# Editing an antibody Fv against a Cyanovirin-N domain-containing protein

The target is a Cyanovirin-N domain-containing protein from *Oidiodendron maius*.

Target sequence: MLKSTFALFLAVCLPLGSATTYQAALIDFCEDSGCSDADNGIVLSLPDGICFSLEAQGIYIQEFLGDCTFLKVWTSDSCTGSESADLGTPGKCWDVSTRNSFQIYC

Starting heavy and light chains, each numbered sequentially: VH: QVQLQQSGPGLVKPSGTLSLTCAVSGASIDGEHSWSWVRQSPGRGLEWIGGIYNVFVFIYSPSLKSRVTMSVDQPKNQFSLHLTSVTAADTAVYYCARGDEVLNYWGQGTLVTVSS VL: DIQLTQSPSSLSVSVGDRVTITCRASQAIGQNFAWYQQKPGKAPKLLLYAADKLESGVPSRFSGSGSGTDFTLTISSLQPEDFATYYCQHGGWLSFFGGGTKVEIK

The predicted pose of the binder on its target:
């Protein structure tokens, strides 16, 4: 099974000017909610406070990097609303099949 | 027409930092395209290093881990590669490139040699 | 990790020959698949994308096929300008390029 990098990183709202980016996590965006296709992951570096679309069924976080501590995911596609969850525990598969946006917290 | 012009030192000492810049003309660095660094060595062929997606999202090869960073200077329409703690294994021709899913515009290449 | 294995590693051929180069993925991959041509001292040049679609300006003697694990580049009648090294690429995020196939004059 293969993962598309472009589908996972559509920003919902880009800041004007510059944003500080952080190496946030060693992470897999998985095609199934059980993360059966997790492997070595990627080093994801992105700005704190920016909302991104999420098109994965599972997320496996091997470790958080720097000062980043969790990924917040929402049912909405805009990082809004009360239906959210904080993905803070490394080394486990998170079922994100009902989630449509995410944001890194550092 | 889109052109990618590379600059940076061709000789780097072991344990030092490799730094390269790609200047883009004929298009703006924006969120509609990816902007990547790829290297090529005789023993390993072509190897993807990392890419810039949506201007502010960076994805790096896990094999390079914390040694690699990239940056964008939108006012100058340039993007850069930094690779720390280099060894002879990092000797390669380095290319910048633009694409959507595949790389259809490439810089001219920069041979970087890691030698004392 | 997805590995791309090209075969053969080199070919010795004559102008006018039909040339076939294969690229095998270590697991099934999607159609985000490309072929590049590289001549000495120059950057790679995109030939085909989406497994079988010709990039603008590429002669029709080049064709691509394949899906799943096996992909093929064919040159129907080799021309003098086609002596080069050819690389396959998967557009996923961790394993991007095959090892190359050098096509040399006999």
């Amino acid at each position: 099974m293969l993962k598309s990098t472009f589908a996972l990183f559509l920003a919902v709202c880009l800041p004007l000017g510059s944003a500080t980016t952080y190496q946030a996590a060693l992470i897999d965006f998985c095609e199934d909610s059980g993360c059966s296709d997790a492997d070595n992951g990627i080093v994801l570096s992105l700005p704190d406070g920016i909302c991104f679309s999420l098109e994965a069924q599972g997320i496996y976080i091997q470790e958080f990097l720097g000062d980043c501590t969790f990924l917040k995911v929402w049912t909405s596609d805009s990082c809004t609303g009360s239906e959210s969850a904080d993905l803070g525990t490394p080394g486990k598969c998170w079922d994100v099949s009902t989630r449509n946006s995410f944001q890194i917290y550092c | 027409q889109v052109q990618l012009q590379q600059s940076g030192p061709g000789l780097v000492k072991p344990s030092g930092t490799l730094s390269l810049t790609c200047a883009v003309s004929g298009a703006s660095i924006d969120g509609e395209h990816s902007w990547s660094w790829v290297r090529q060595s005789p023993g390993r062929g072509l190897e993807w290093i990392g890419g810039i997606y949506n201007v502010f999202v960076f994805i790096y090869s896990p094999s390079l881990k914390s040694r690699v960073t990239m940056s964008v200077d939108q006012p100058k329409n340039q993007f850069s590669l930094h690779l720390t703690s280099v060894t002879a294994a990092d000797t390669a021709v380095y290319y910048c490139a633009r694409g959507d899913e595949v790389l259809n515009y490439w810089g001219q290449g920069t041979l970087v040699t890691v030698s004392s | 990790d997805i590995q791309l294995t090209q075969s053969p590693s080199s070919l010795s051929v004559s102008v006018g020959d039909r040339v076939t180069i294969t690229c095998r993925a270590s697991q099934a991959i999607g159609q985000n698949f490309a072929w590049y041509q590289q001549k000495p001292g120059k950057a790679p040049k995109l030939l085909l994308y989406a497994a079988d679609k010709l990039e603008s300006g590429v002669p029709s003697r080049f064709s691509g096929s394949g899906s799943g694990t096996d992909f093929t580049l064919t040159i129907s009648s080799l021309q003098p300008e086609d002596f080069a090294t050819y690389y396959c690429q998967h557009g996923g995020w961790l394993s991007f390029f095959g090892g190359g196939t050098k096509v040399e004059i006999k």

All structures, and every gain, loss or tie described here, are computed rather than measured.

## 1. Heavy Phe58→Pro

Heavy Phe58, in CDR-H2, rests against target Thr21 and Ser45 and pairs backbones with Ser45. The proline variant is predicted to bind far more weakly than the starting design and cannot be placed reliably. Proline lacks both the aromatic ring and a backbone amide hydrogen, so it probably disrupts packing and strand pairing together.

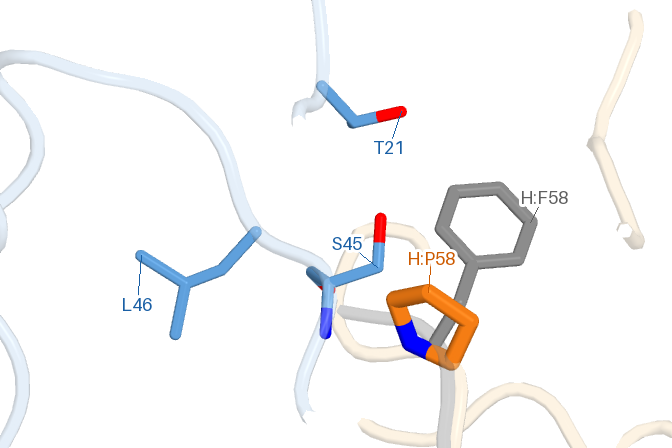
Heavy Phe58→Pro laid onto the earlier pose near target Thr21, Ser45 and Leu46, with the old side chain gray, the new one orange and target residues blue. Each close-up shows one of several predicted models, with close polar atoms joined by dashes; the text follows the consensus of the predictions, so the two can differ.

## 2. Heavy Ser34→Ile

Heavy Ser34, in CDR-H1, has no stable contact with the target. With isoleucine, the predicted interaction suffers and the pose becomes uncertain. No lost serine contact explains this, though isoleucine may crowd neighboring loops.

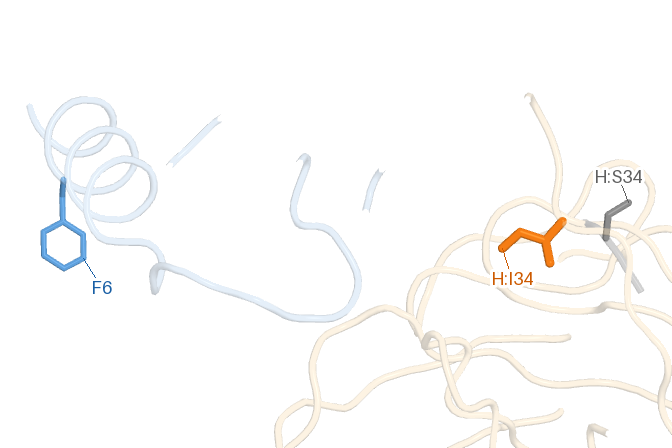
Heavy Ser34→Ile with target Phe6.

## 3. Heavy Phe58→Ile/Tyr60→Arg

Alongside heavy Phe58 and its Ser45 pairing, heavy Tyr60 touches target Gln23 and Val43 and pairs backbones with Val43. When both edits are applied, contact with the target should weaken sharply. No dependable pose emerges. Either substitution could unsettle the paired strand, and the starting design remains the current lead.

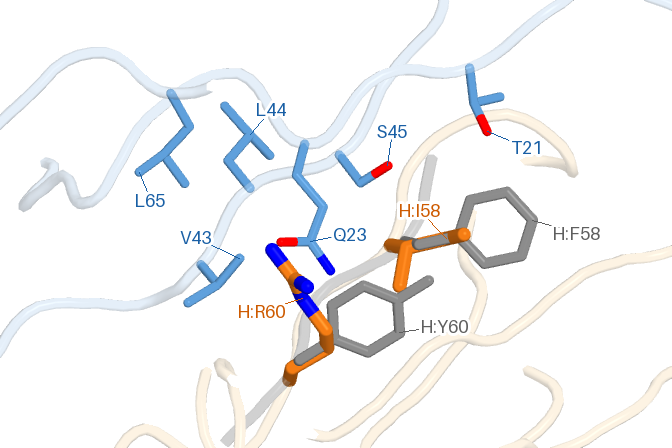
Heavy Phe58→Ile/Tyr60→Arg laid onto the earlier pose near target Thr21, Gln23, Val43 and Ser45.

## 4. Heavy Asp100→Met

Heavy Asp100, in CDR-H3, makes no lasting target contact. When methionine is introduced, predicted binding is essentially unchanged. It reaches Phe6 in the target's helix, and light Asp1 gains a backbone hydrogen bond to target Asp39. These additions seem too peripheral to matter, and the edit is not kept.

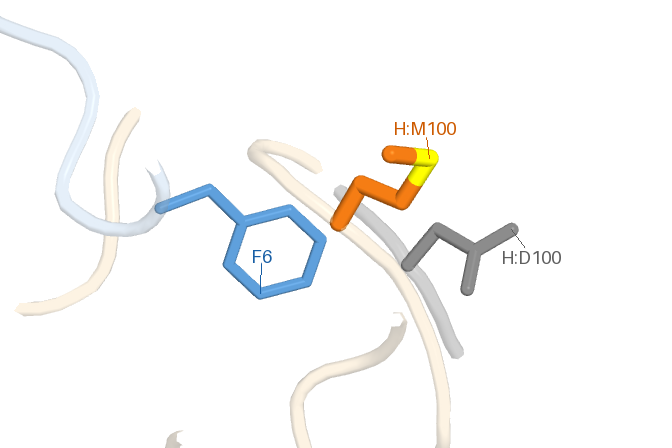
Heavy Asp100→Met with target Phe6.

## 5. Heavy Tyr60→Val

This edit replaces only the ring lying against target Gln23 and Val43. The variant behaves as an improved binder in the model and becomes the current lead.

Valine keeps the backbone pairing with target Val43. Heavy Asn54 now touches target Phe9 and the heavy Phe56 backbone bonds to target Thr21, while heavy Val68 loses its bond to target Gln23. A compact, strand-favoring residue may let the loop settle better, suggesting that the backbone matters more here than the ring.

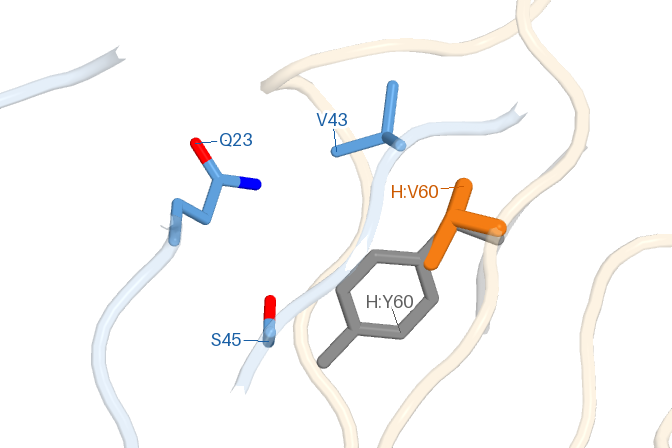
Heavy Tyr60→Val with target Gln23, Val43 and Ser45.

## 6. Light Gln27→Trp/Trp93→Ile

Light Gln27, in CDR-L1, has no persistent partner, while light Trp93, in CDR-L3, lies against target Phe29 and Ile42. With both edits, predicted binding is about the same. The new tryptophan grazes target Asp39, and the isoleucine retains Ile42 but loses Phe29. A smaller hydrophobic residue may suffice, or the edits may offset each other. Neither is kept.

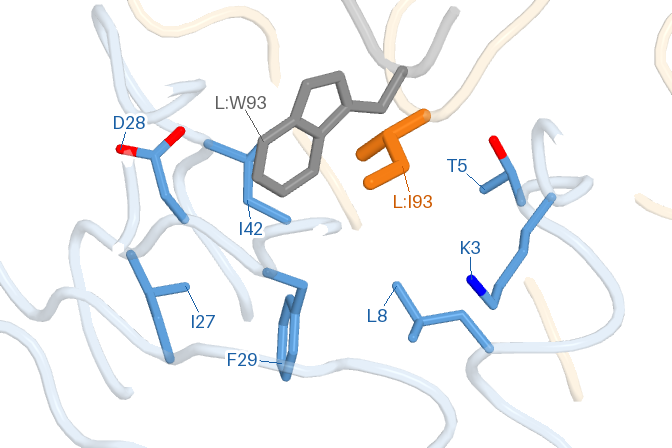
Light Trp93→Ile with target Thr5, Leu8, Phe29 and Ile42.

## 7. Light Gly92→Asp

Light Gly92, in CDR-L3, only brushes target Lys3 and Thr5. The aspartate variant is predicted to be a much weaker binder than the current lead, with no reliable pose. Such faint contacts do not explain the drop, but partly burying a negative charge could be costly.

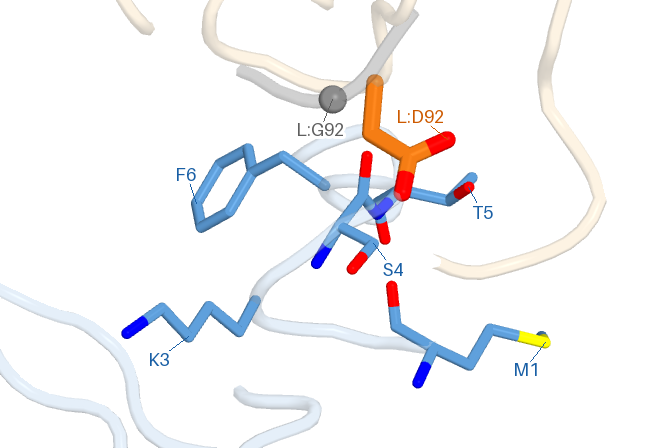
Light Gly92→Asp laid onto the earlier pose near target Lys3, Thr5 and Phe6.

## 8. Light Leu94→Lys/Phe96→Arg

In CDR-L3, light Leu94 touches target Ile42, and light Phe96 has no regular partner. The modelled interaction benefits from these edits, and both enter the current lead.

Both new residues form salt bridges with target Asp39. The lysine also hydrogen-bonds to target Asn40 and the Gly41 backbone while still covering Ile42, which heavy Trp48 now reaches too. Positive charge plausibly suits this acidic loop, and lysine's long hydrocarbon stem can stand in for leucine. Their separate contributions are unknown.

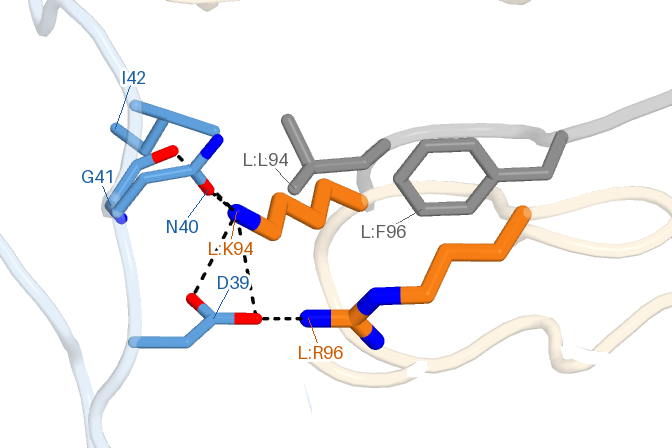
Light Leu94→Lys/Phe96→Arg with target Asp39, Asn40, Gly41 and Ile42.

## 9. Heavy Ser34→Val/Phe56→Tyr

Heavy Ser34 still lacks a partner. Heavy Phe56, in CDR-H2, touches target Leu14, Ser18, Ala19 and Pro47, and its backbone bonds to Thr21. When these edits are applied, contact with the target should strengthen, and both are carried forward.

Tyrosine keeps most of the packing and adds a hydrogen bond to the target Gly17 backbone. Heavy Pro62 gains target Leu26 and Ile42, while heavy Asn54 and Val57 lose target Phe9. The hydroxyl is an appealing explanation, but the valine, smaller than the earlier isoleucine and making no steady target contact, could help indirectly.

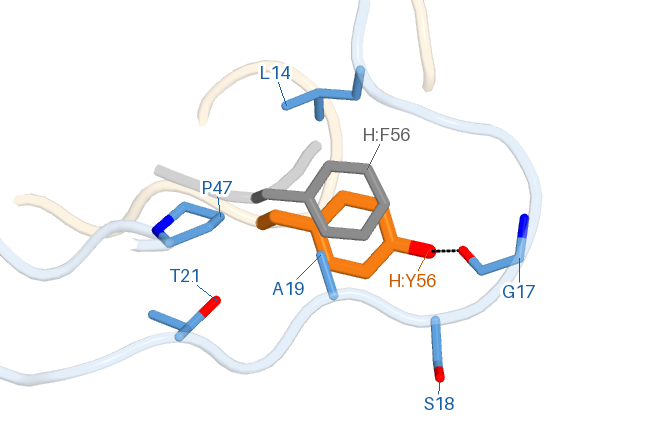
Heavy Phe56→Tyr with target Leu14, Gly17, Ala19, Thr21 and Pro47.

## 10. Heavy Tyr53→Ser/light Ile29→His

Heavy Tyr53, in CDR-H2, hydrogen-bonds to the target Leu10 backbone, and light Ile29, in CDR-L1, skims target Glu31 and Asp37. When these edits are introduced, predicted binding is greatly weakened. Histidine bonds to Glu31, but serine finds no partner and the pose shifts. Heavy Trp48 loses target Ile42, and heavy Tyr56 loses target Leu14 and Ala19. The new hydrogen bonds apparently cannot repay the lost packing, though either edit could cause the shift.

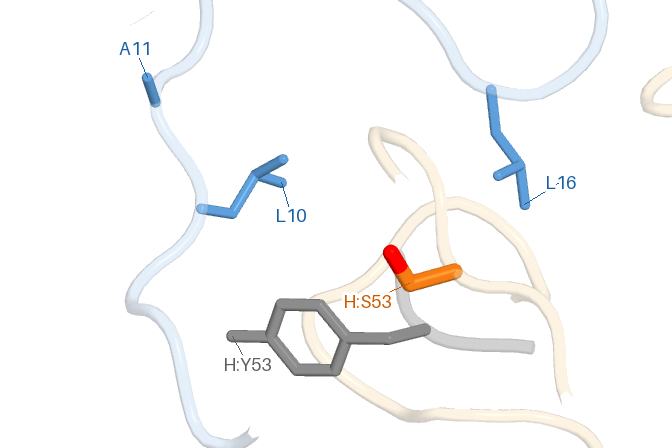
Heavy Tyr53→Ser with target Leu10, Ala11 and Leu16.

## 11. Heavy Tyr53→Phe/Asp100→Glu

These edits remove the heavy Tyr53 hydroxyl that bonds to target Leu10 and lengthen heavy Asp100, now just reaching target Ala7. The variant behaves as a compromised binder in the model. Phenylalanine meets target Phe6 and Phe9, and glutamate grazes target Ser4 and Phe6, while heavy Pro62 and Lys65 lose the target strand at Ile42 and Val43. That loosening may be the cost, but it cannot be assigned to one edit.

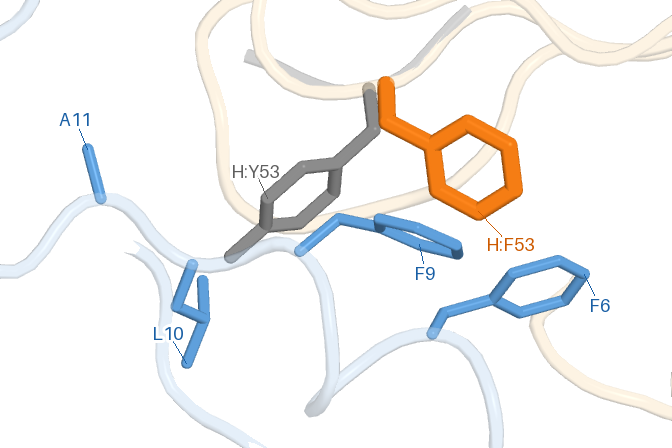
Heavy Tyr53→Phe with target Phe6, Phe9 and Leu10.

## 12. Light Gly92→Val

Light Gly92 now lightly touches target Phe6. With valine, predicted binding is unaffected, and the edit is not kept. The valine and light Asn32 gain contacts with target Glu31, while light Trp93 loses target Phe9. Since a side chain fits, aspartate's earlier penalty more likely reflects charge than size, although the lead has changed in between.

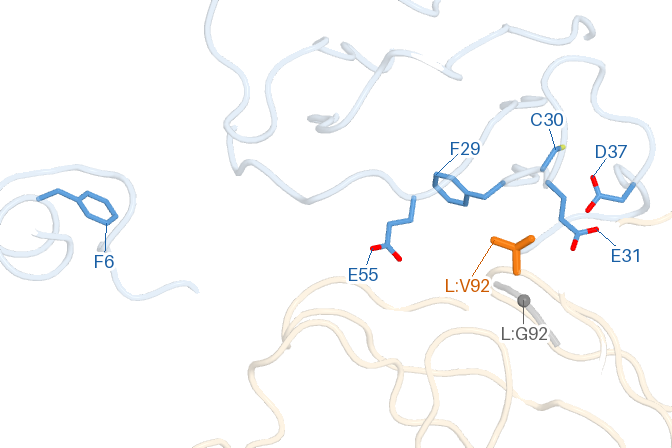
Light Gly92→Val with target Phe6, Phe29 and Glu31.

## 13. Light Glu55→Leu

Light Glu55, in CDR-L2, forms a salt bridge with target Lys3. The leucine variant is predicted to be comparable to the current lead and does not replace it. The bridge disappears, and light Tyr49 picks up target Leu2. An ion pair near the target's terminus may be exposed and worth little.

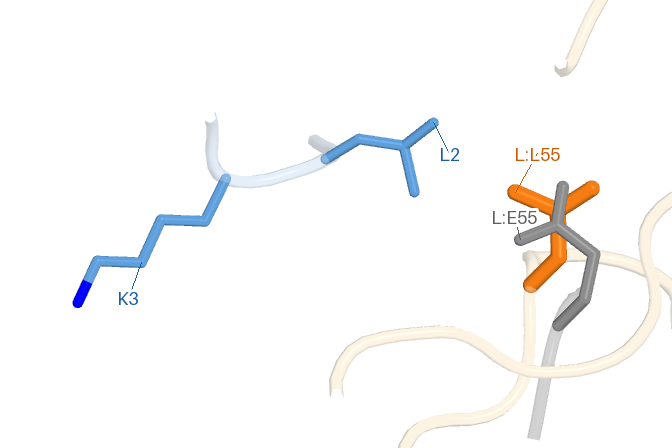
Light Glu55→Leu with target Leu2 and Lys3.

## 14. Heavy Tyr53→His

Here heavy Tyr53, bonded to the target Leu10 backbone, changes alone. The modelled interaction is essentially unaffected, and tyrosine stays. Histidine gives up that bond and rests against target Phe9. The bond therefore seems replaceable, and its loss alone is unlikely to explain designs 10 and 11.

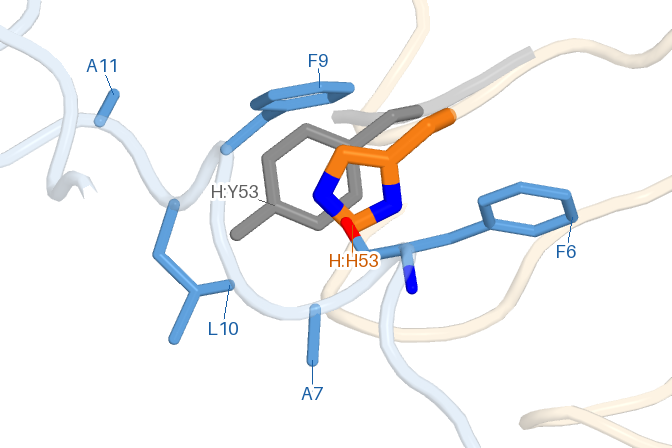
Heavy Tyr53→His with target Phe6, Phe9 and Leu10.

## 15. Light Gly91→Tyr/Lys94→Ile

In CDR-L3, light Gly91 sits at the edge of target Glu31, while light Lys94 engages target Asp39 through Ile42. When these edits are applied, contact with the target should weaken greatly. Isoleucine keeps only Ile42, tyrosine finds no partner, and the pose moves, costing heavy Trp48 and Pro62 their contacts with Ile42. Lost polar bonds and crowding by the new ring are both plausible causes.

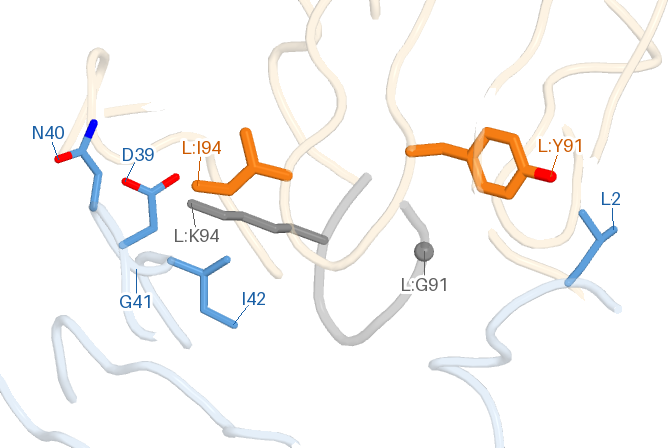
Light Gly91→Tyr/Lys94→Ile with target Asp39, Asn40, Gly41 and Ile42.

## 16. Heavy Tyr53→Trp/light Gln27→Asp

Heavy Tyr53 bonds to the target Leu10 backbone, and light Gln27 now bonds to the backbones of target Ser36 and Ala38. When these edits are introduced, predicted binding is weakened. Tryptophan holds no contact, and aspartate only skirts Ser36. The larger ring may fit poorly, or the short, negative aspartate may be ill suited to an acidic loop.

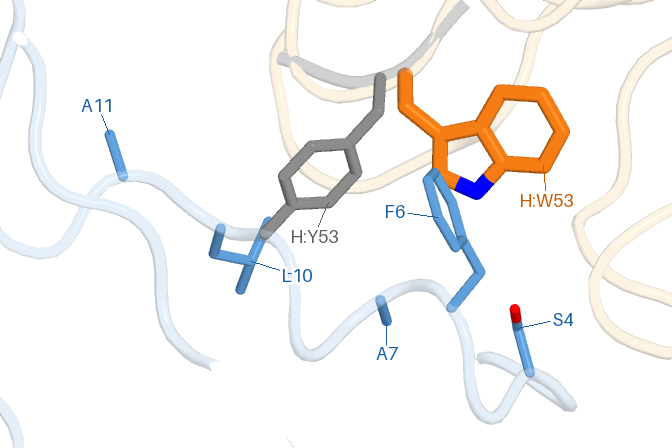
Heavy Tyr53→Trp with target Phe6, Ala7 and Leu10.

## The final design

Design 9 is the best overall, with a confidently modelled interface and far better predicted binding than the start. It carries heavy Ser34→Val/Phe56→Tyr/Tyr60→Val and light Leu94→Lys/Phe96→Arg.

Final sequences: VH: QVQLQQSGPGLVKPSGTLSLTCAVSGASIDGEHVWSWVRQSPGRGLEWIGGIYNVYVFIVSPSLKSRVTMSVDQPKNQFSLHLTSVTAADTAVYYCARGDEVLNYWGQGTLVTVSS VL: DIQLTQSPSSLSVSVGDRVTITCRASQAIGQNFAWYQQKPGKAPKLLLYAADKLESGVPSRFSGSGSGTDFTLTISSLQPEDFATYYCQHGGWKSRFGGGTKVEIK

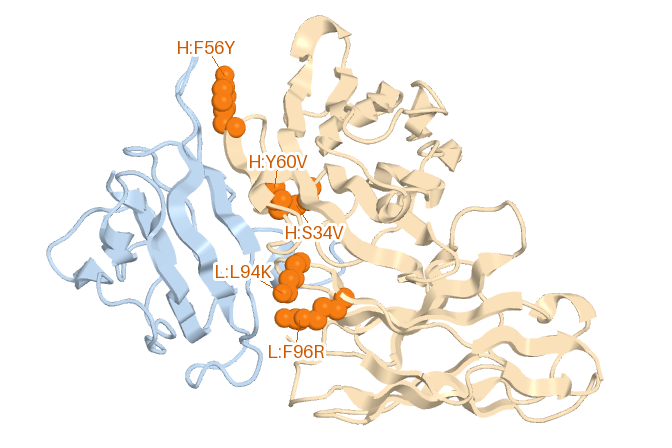
The final complex, with the target pale blue, the binder pale orange and side chains that differ from the start as orange spheres.

## What the target wants

The predictions favor a CDR-H2 that pairs with the target strand at Val43 and Ser45, with phenylalanine at heavy 58 and compact valine at heavy 60. Heavy Tyr56 covers target Leu14, Ala19 and Pro47 and bonds to the Gly17 backbone. Target Ile42 gathers hydrophobic contacts from heavy Trp48, Ile59 and Pro62 and light Trp93. The neighboring acidic loop appears to prefer long, positive side chains, with light Lys94 and Arg96 both meeting target Asp39.

Heavy 53 accepts tyrosine or histidine, heavy 100 tolerates methionine, and the salt bridge to target Lys3 seems dispensable. The predictions disfavor proline at heavy 58, isoleucine at heavy 34 and aspartate at light 92. They also argue against combinations that shift the pose and strip packing from target Ile42, even when new hydrogen bonds form.